Researcher: The starting design is a 76-residue minibinder against a bacterial winged helix-turn-helix transcriptional regulator.

Target: MPEGFPVELLEHVADRFRVLGDATRLSIIRVLIDEGEMNVSELVERLDSSQANISKHLRILASAGIVSRRPEGTAAFYSICDPSLVPLCSIVCDRLRAQVADNARTFAS

Starting binder: GLEEIRAKLQEYKADFFDEEDYDGDPISPEELARLKALFAEAAERAVDAFQASGSTDLDELYNLNDNIFWELLEAQ

How does it sit?

Modeller: In the binder's first helix, Tyr12 and Phe16 lie against target Gln51, Ala52, Ser55, Lys56 and Arg59. In the following loop, Asp21 and Tyr22 reach target Lys56, Arg59 and Ile60. The third helix stretches from target Gln51 to Arg69 and Thr74, with binder Trp70 against target Arg59, Ala62 and Arg69.

All structures and binding changes here are predictions, not measurements. Each candidate carries replacements in the binder and is compared with the reference, the best design so far.

Researcher: What does asparagine 67 to glutamate do? In the third helix, Asn67 hydrogen-bonds to target Arg69 and the backbone of Thr74.

Modeller: Predicted affinity is about the same, so the reference stays. Glu67 forms a salt bridge with target Arg69, touches Ala75 and bonds to the Ala76 backbone, while binder Tyr22 leaves target Ile60. Gains and losses may cancel.

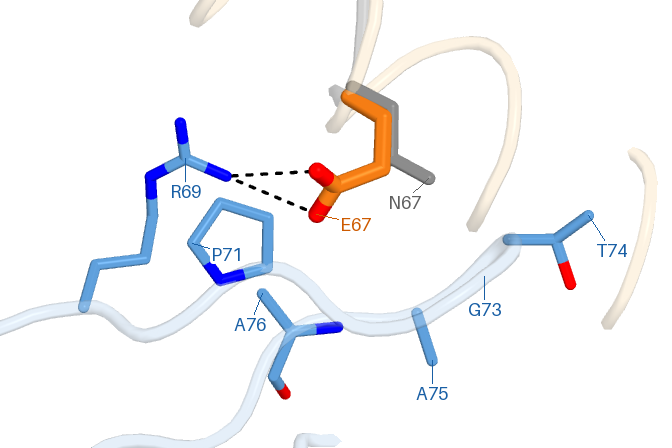
Asparagine 67 to glutamate near target Arg69, Thr74 and Ala76, with the old side chain gray, the new one orange and target residues blue. Each close-up shows one of several predicted models, with close polar atoms joined by dashes; only those that persist from model to model count as bonds in the text.

Researcher: What about tyrosine 62 to serine, asparagine 67 to glycine and phenylalanine 69 to asparagine together? Besides Asn67's bonds, this involves Tyr62 against target Gln51 and Phe69 against target Arg59.

Modeller: The candidate ranks worse and cannot be placed reliably on the target. Removing aromatic surface and putting glycine in a helix could both hurt, but their effects cannot be separated.

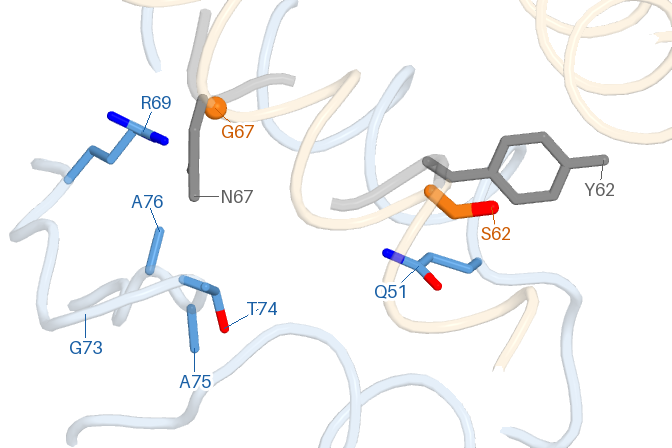
Asparagine 67 to glycine and tyrosine 62 to serine, with target Gln51, Arg69 and Thr74.

Researcher: And asparagine 67 to aspartate, at that same site beside target Arg69 and Thr74?

Modeller: Predicted binding is essentially unchanged. Asp67 makes a salt bridge with target Arg69 but lacks the Thr74 backbone bond, and binder Tyr22 loses target Ile60. The charge pairing seems only to compensate.

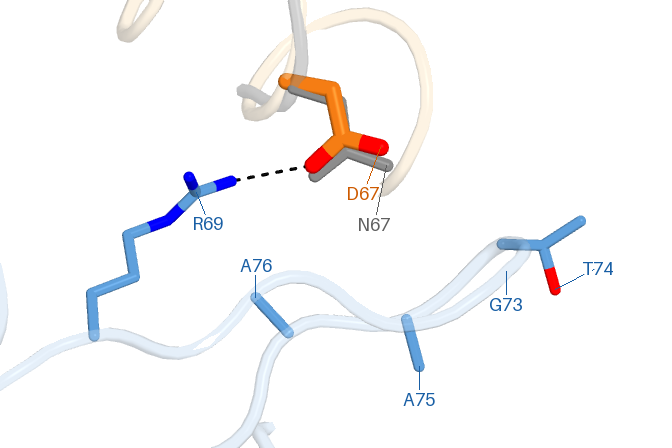
Asparagine 67 to aspartate, beside target Arg69 and Thr74.

Researcher: Next door, Asp66 hydrogen-bonds to target Ser55. How does aspartate 66 to asparagine fare?

Modeller: It ranks level with the reference. The amide keeps that bond, which suggests a negative charge is unnecessary here.

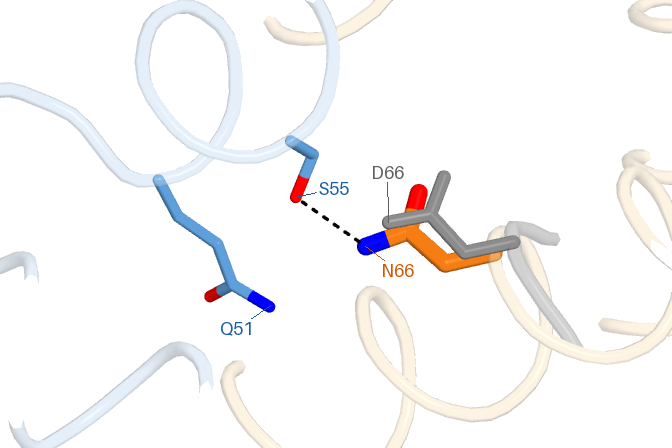
Aspartate 66 to asparagine, with target Gln51 and Ser55.

Researcher: In the first helix, Tyr12 rests on target Gln51 and Ala52. What happens with tyrosine 12 to threonine?

Modeller: Predicted affinity falls, and no dependable binding arrangement emerges. Threonine is probably too short to cover the surface the ring covers, and its branching is less suited to a helix.

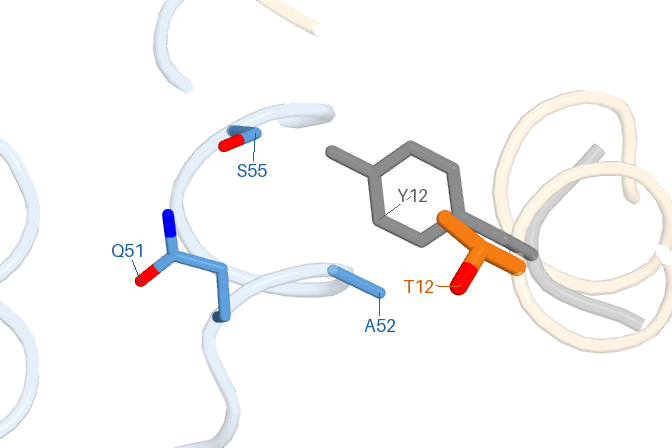
Tyrosine 12 to threonine, facing target Gln51, Ala52 and Ser55.

Researcher: Back at the partner of target Ser55, what about aspartate 66 to threonine?

Modeller: The modelled interaction holds steady. Thr66 loses that bond and only grazes target Arg69. Elsewhere, binder Asp15 meets target Ala52, and backbone hydrogen bonds link binder Phe16 and Asp18 to target Arg59 and Lys56, respectively. These may offset the loss.

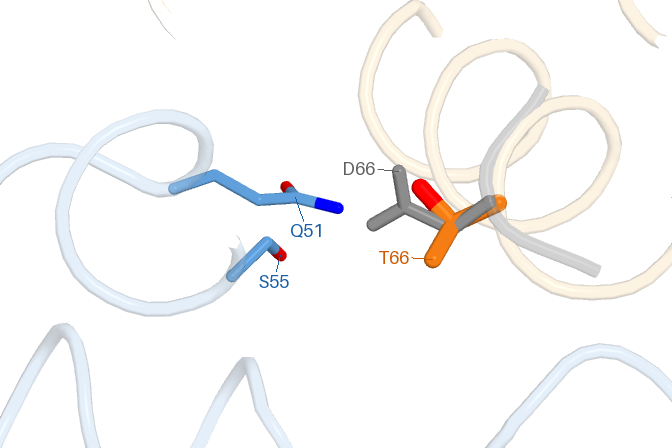
Aspartate 66 to threonine, near target Gln51 and Ser55.

Researcher: Take aspartate 21 to alanine, aspartate 59 to serine and aspartate 66 to proline. Asp21 has a salt bridge to target Lys56, Asp59 brushes target Gln51, and Asp66 bonds to target Ser55.

Modeller: Predicted binding is much weaker, and the binder's placement is uncertain. Proline is a plausible cause, since it interrupts a helix's backbone hydrogen bonding, but the other replacements may contribute.

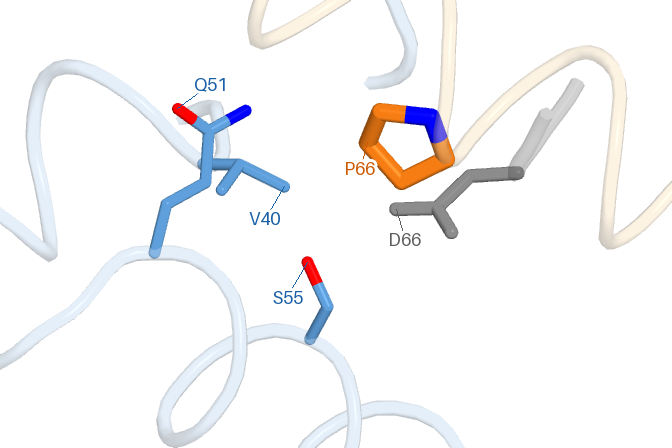
Aspartate 66 to proline, with target Val40, Gln51 and Ser55.

Researcher: The loop's Tyr22 hydrogen-bonds to target Arg59 and leans on Ile60. What comes of tyrosine 22 to isoleucine?

Modeller: Predicted affinity hardly moves, although the contacts rearrange. Ile22 lies against target Asn53, Lys56 and His57. Binder Phe16 trades target Ser55 for Ala52 and a backbone bond to Lys56, binder Leu64 reaches target Thr74, and binder Asp21 loses its salt bridge. The loop apparently has comparable ways to sit.

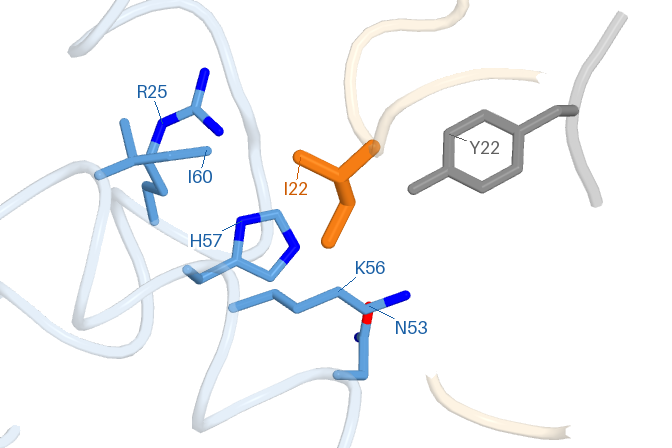
Tyrosine 22 to isoleucine near target Asn53, Lys56 and His57, with the old binder overlaid on the new pose.

Researcher: And asparagine 65 to histidine? This third-helix residue has no lasting contact with the target.

Modeller: It ranks about the same, leaving the starting design as the reference. His65 finds no partner either, which probably explains the tolerance, though binder Tyr22 slips off target Ile60.

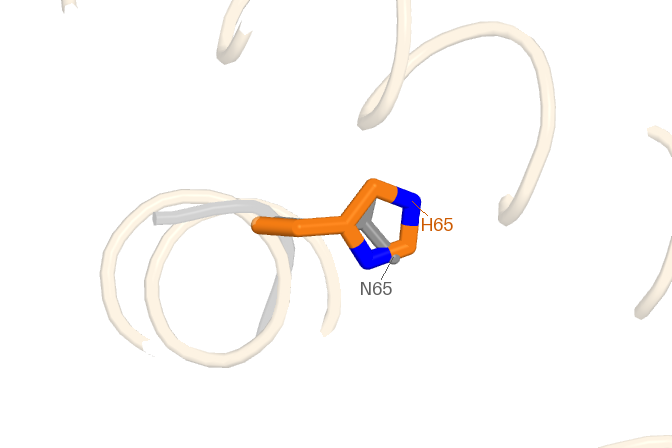
Asparagine 65 to histidine, with no target residue close enough to draw.

Researcher: Its neighbour Leu64 also lacks a consistent target contact. What does leucine 64 to isoleucine give?

Modeller: Predicted affinity rises, and this becomes the reference. Ile64 only skims target Thr74, but binder Glu60 and Asn63 now settle against that residue too. The different branching may seat the helix better against the target loop, an indirect benefit.

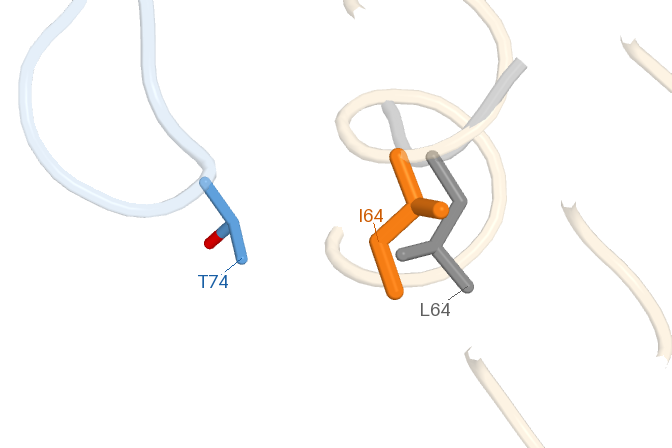
Leucine 64 to isoleucine, beside target Thr74.

Researcher: With Ile64 in place, Asn67 still bonds to target Arg69 and the Thr74 backbone. How does asparagine 67 to aspartate do here?

Modeller: Predicted affinity is lower, so Asn67 stays. The salt bridge to target Arg69 forms again, but the backbone bond goes, as does binder Asn63's contact with target Thr74. A previously neutral replacement may now cost something because this reference depends more on that target loop.

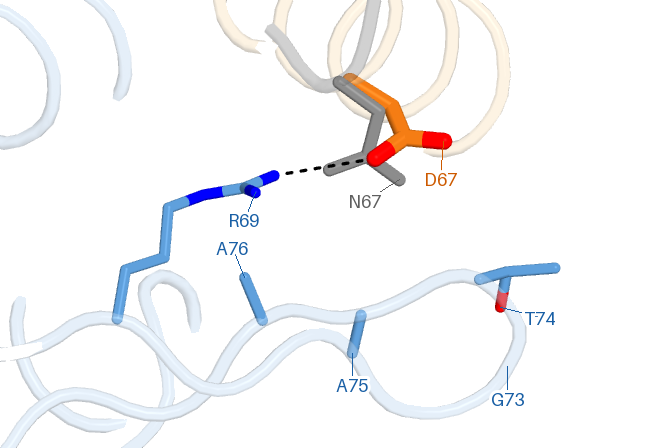
Asparagine 67 to aspartate, facing target Arg69, Thr74 and Ala75.

Researcher: In this reference, Phe16 lies against target Ser55 and Lys56. What about phenylalanine 16 to tyrosine?

Modeller: The modelled interaction gets much stronger, and Tyr16 is carried forward. It keeps those contacts, adds target Ala52 and hydrogen-bonds to target Arg59. The likely advantage is that the hydroxyl adds a polar interaction while the ring preserves the packing.

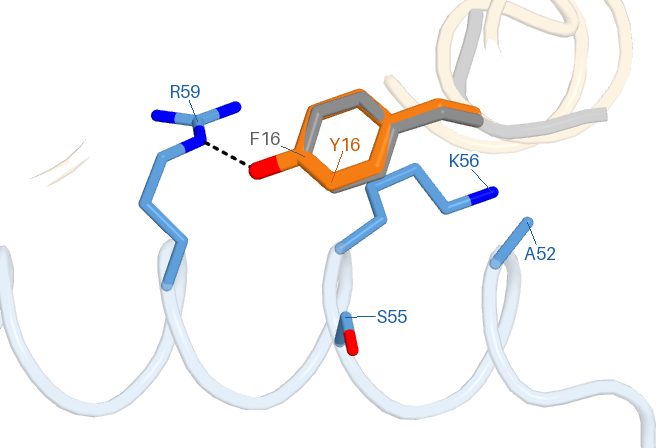
Phenylalanine 16 to tyrosine, among target Ala52, Ser55, Lys56 and Arg59.

Researcher: Consider tyrosine 22 to phenylalanine, leucine 35 to tyrosine and aspartate 66 to phenylalanine. Tyr22 touches target Lys56 and bonds to Arg59, Leu35 in the second helix grazes that arginine, and Asp66 bonds to target Ser55.

Modeller: The combination ranks worse. Phe22 retains only target Lys56, Tyr35 has no stable partner, and Phe66 covers target Ser55 and Arg59. Binder Asp21 gains a backbone bond to target Lys56, and binder Trp70 reaches target Tyr78. However, binder Tyr12 loses target Gln51 and its bond to Ser55, and binder Asn63 loses target Thr74. The added packing may not repay the lost hydrogen bonds, though no single replacement can be blamed.

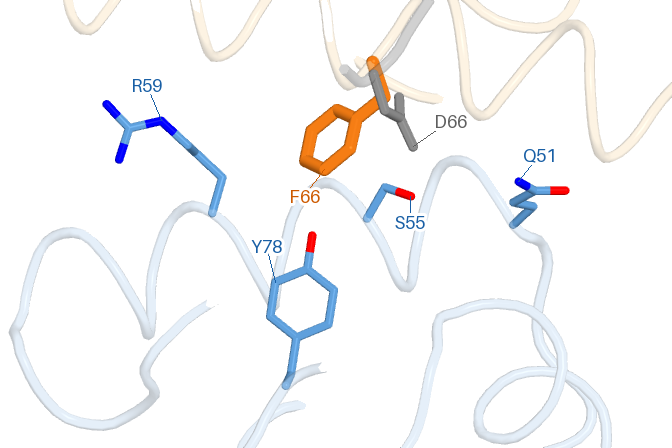
Aspartate 66 to phenylalanine, with target Gln51, Ser55, Arg59 and Tyr78.

Researcher: What about tyrosine 16 to isoleucine, aspartate 25 to glutamine and aspartate 66 to tyrosine? Tyr16 contacts target Ala52, Ser55, Lys56 and Arg59, the loop's Asp25 has no regular partner, and Asp66 bonds to target Ser55.

Modeller: Predicted affinity falls sharply, with no trustworthy bound structure to inspect. Losing the Tyr16 ring is a reasonable suspect, but crowding from Tyr66 or the loop replacement could also matter.

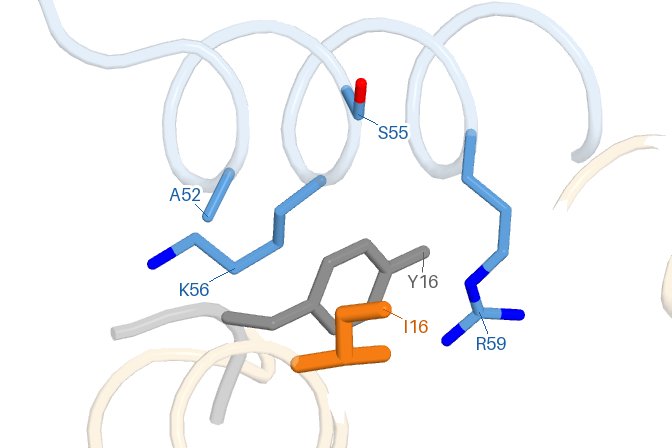
Tyrosine 16 to isoleucine, beside target Ala52, Ser55, Lys56 and Arg59.

Researcher: How about aspartate 23 to glycine and aspartate 25 to isoleucine in the loop, with phenylalanine 39 to methionine in the second helix? None of the old residues steadily contacts the target.

Modeller: Predicted binding is stronger, and all three enter the reference. Gly23 makes a backbone hydrogen bond to target Arg25, and binder Ile25 nestles against target Arg18, Val19, Arg25 and Ile60. Met39 has no lasting target contact. Binder Asp15 bonds to target Ser50 and touches Ala52, while binder Tyr22 regains target Ile60. In exchange, binder Tyr16 loses its bond to target Arg59, and binder Asp21 lets go of target Lys56.

Glycine may let the loop bend so that isoleucine covers a patch of hydrophobic side chains and arginine stems, but no candidate isolates these replacements.

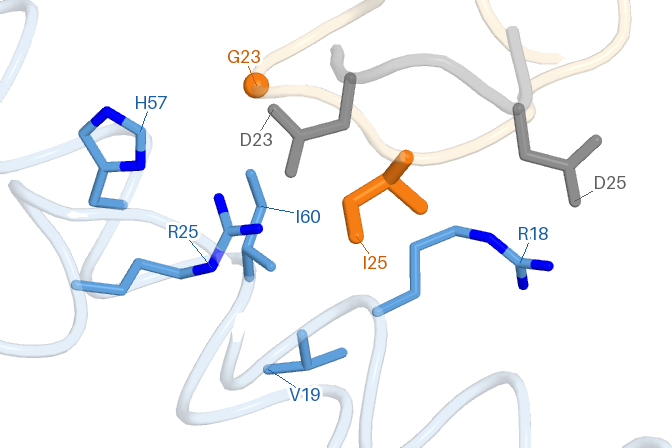
Aspartate 25 to isoleucine and aspartate 23 to glycine near target Arg18, Val19, Arg25 and Ile60, with the old binder overlaid on the new pose.

Researcher: In the third helix, Glu60 rests against target Thr74. What does glutamate 60 to aspartate do?

Modeller: Predicted affinity stays level, and Glu60 is kept. The shorter side chain scarcely reaches target Thr74, while binder Asn63 picks up target Ala75, perhaps an even trade.

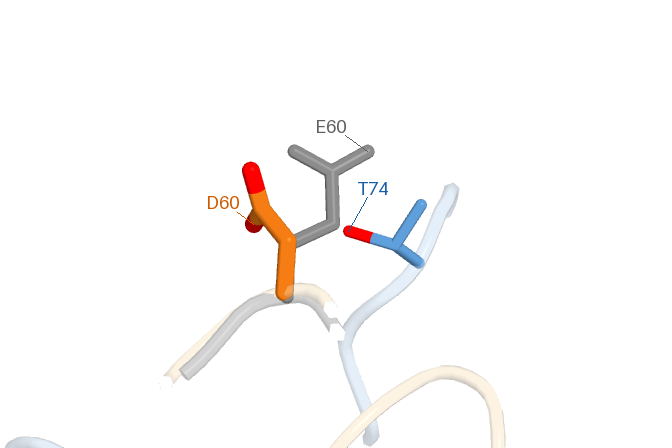
Glutamate 60 to aspartate, next to target Thr74.

Researcher: And glutamate 19 to asparagine, at a loop position without a persistent target contact?

Modeller: There is no appreciable change in predicted binding, so the reference stands. Asn19 does not engage the target either, suggesting the position contributes little.

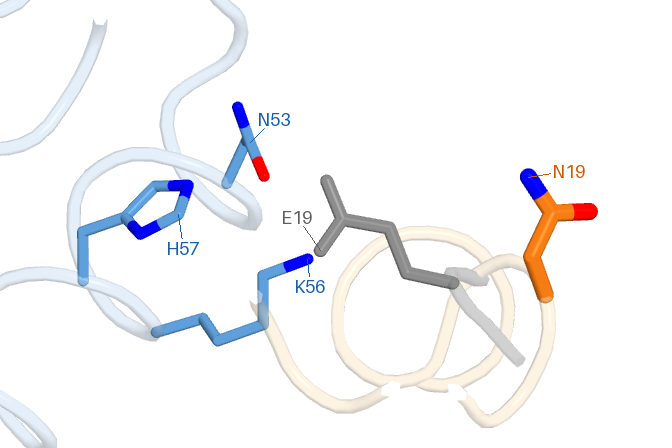
Glutamate 19 to asparagine, with target Asn53, Lys56 and His57.

Researcher: What about glutamate 60 to glutamine, again at the contact with target Thr74?

Modeller: It ranks alongside the reference and is not carried forward. Gln60 maintains the contact, so the charge appears dispensable.

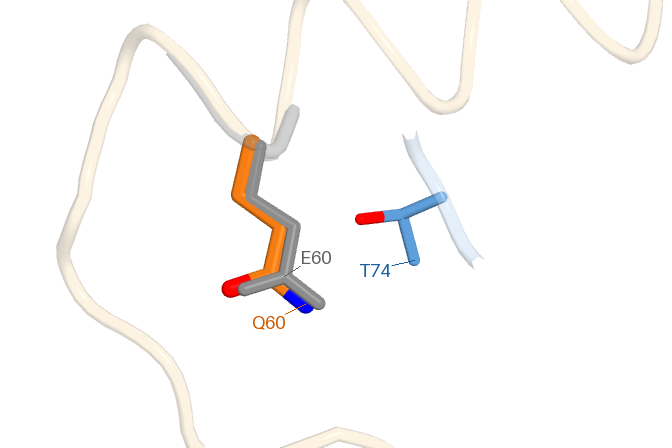
Glutamate 60 to glutamine, beside target Thr74.

Researcher: Which design is best overall?

Modeller: The one combining leucine 64 to isoleucine, phenylalanine 16 to tyrosine, aspartate 23 to glycine, aspartate 25 to isoleucine and phenylalanine 39 to methionine. Its predicted affinity is far higher than the starting design's, and its interface is modelled with confidence.

Its sequence: GLEEIRAKLQEYKADYFDEEDYGGIPISPEELARLKALMAEAAERAVDAFQASGSTDLDELYNINDNIFWELLEAQ

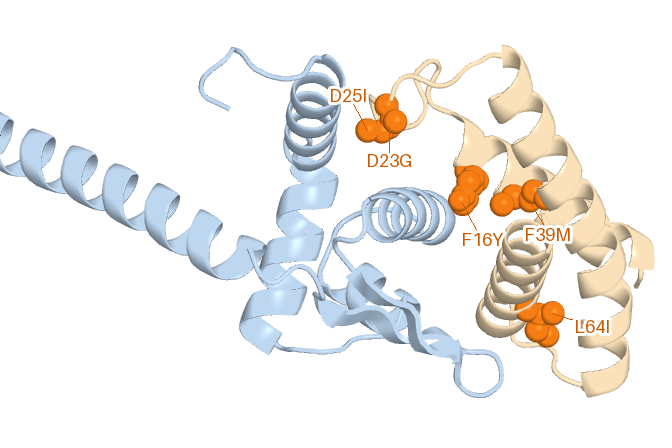
The whole final complex, with the target pale blue, the binder pale orange and side chains that differ from the start as orange spheres.

Researcher: What does this target want from a binder?

Modeller: The predictions favor tyrosines at binder positions 12 and 16, covering the target helix from Gln51 to Lys56. In the binder loop, they favor flexible Gly23 and hydrophobic Ile25 facing target Arg18, Val19, Arg25 and Ile60, although that evidence comes as a package with Met39.

On the binder's third helix, they favor branched Ile64 beside target Thr74 and a neutral amide, Asn67, bonding to both target Arg69 and the Thr74 backbone. Binder Tyr62 and Asn63 hold target Gln51, and binder Trp70 spans target Arg59, Ala62 and Arg69, but none is varied alone. Binder positions 19, 22, 60, 65 and 66 tolerate the single replacements tried.

The predictions argue against shrinking Tyr12 to threonine, or trading Asn67's hydrogen bonds for an aspartate salt bridge once Ile64 is present. Less certainly, because the replacements come in groups, they also disfavor removing the other helical aromatics tried at the interface, putting glycine or proline in the third helix, and placing a bulky ring at binder position 66.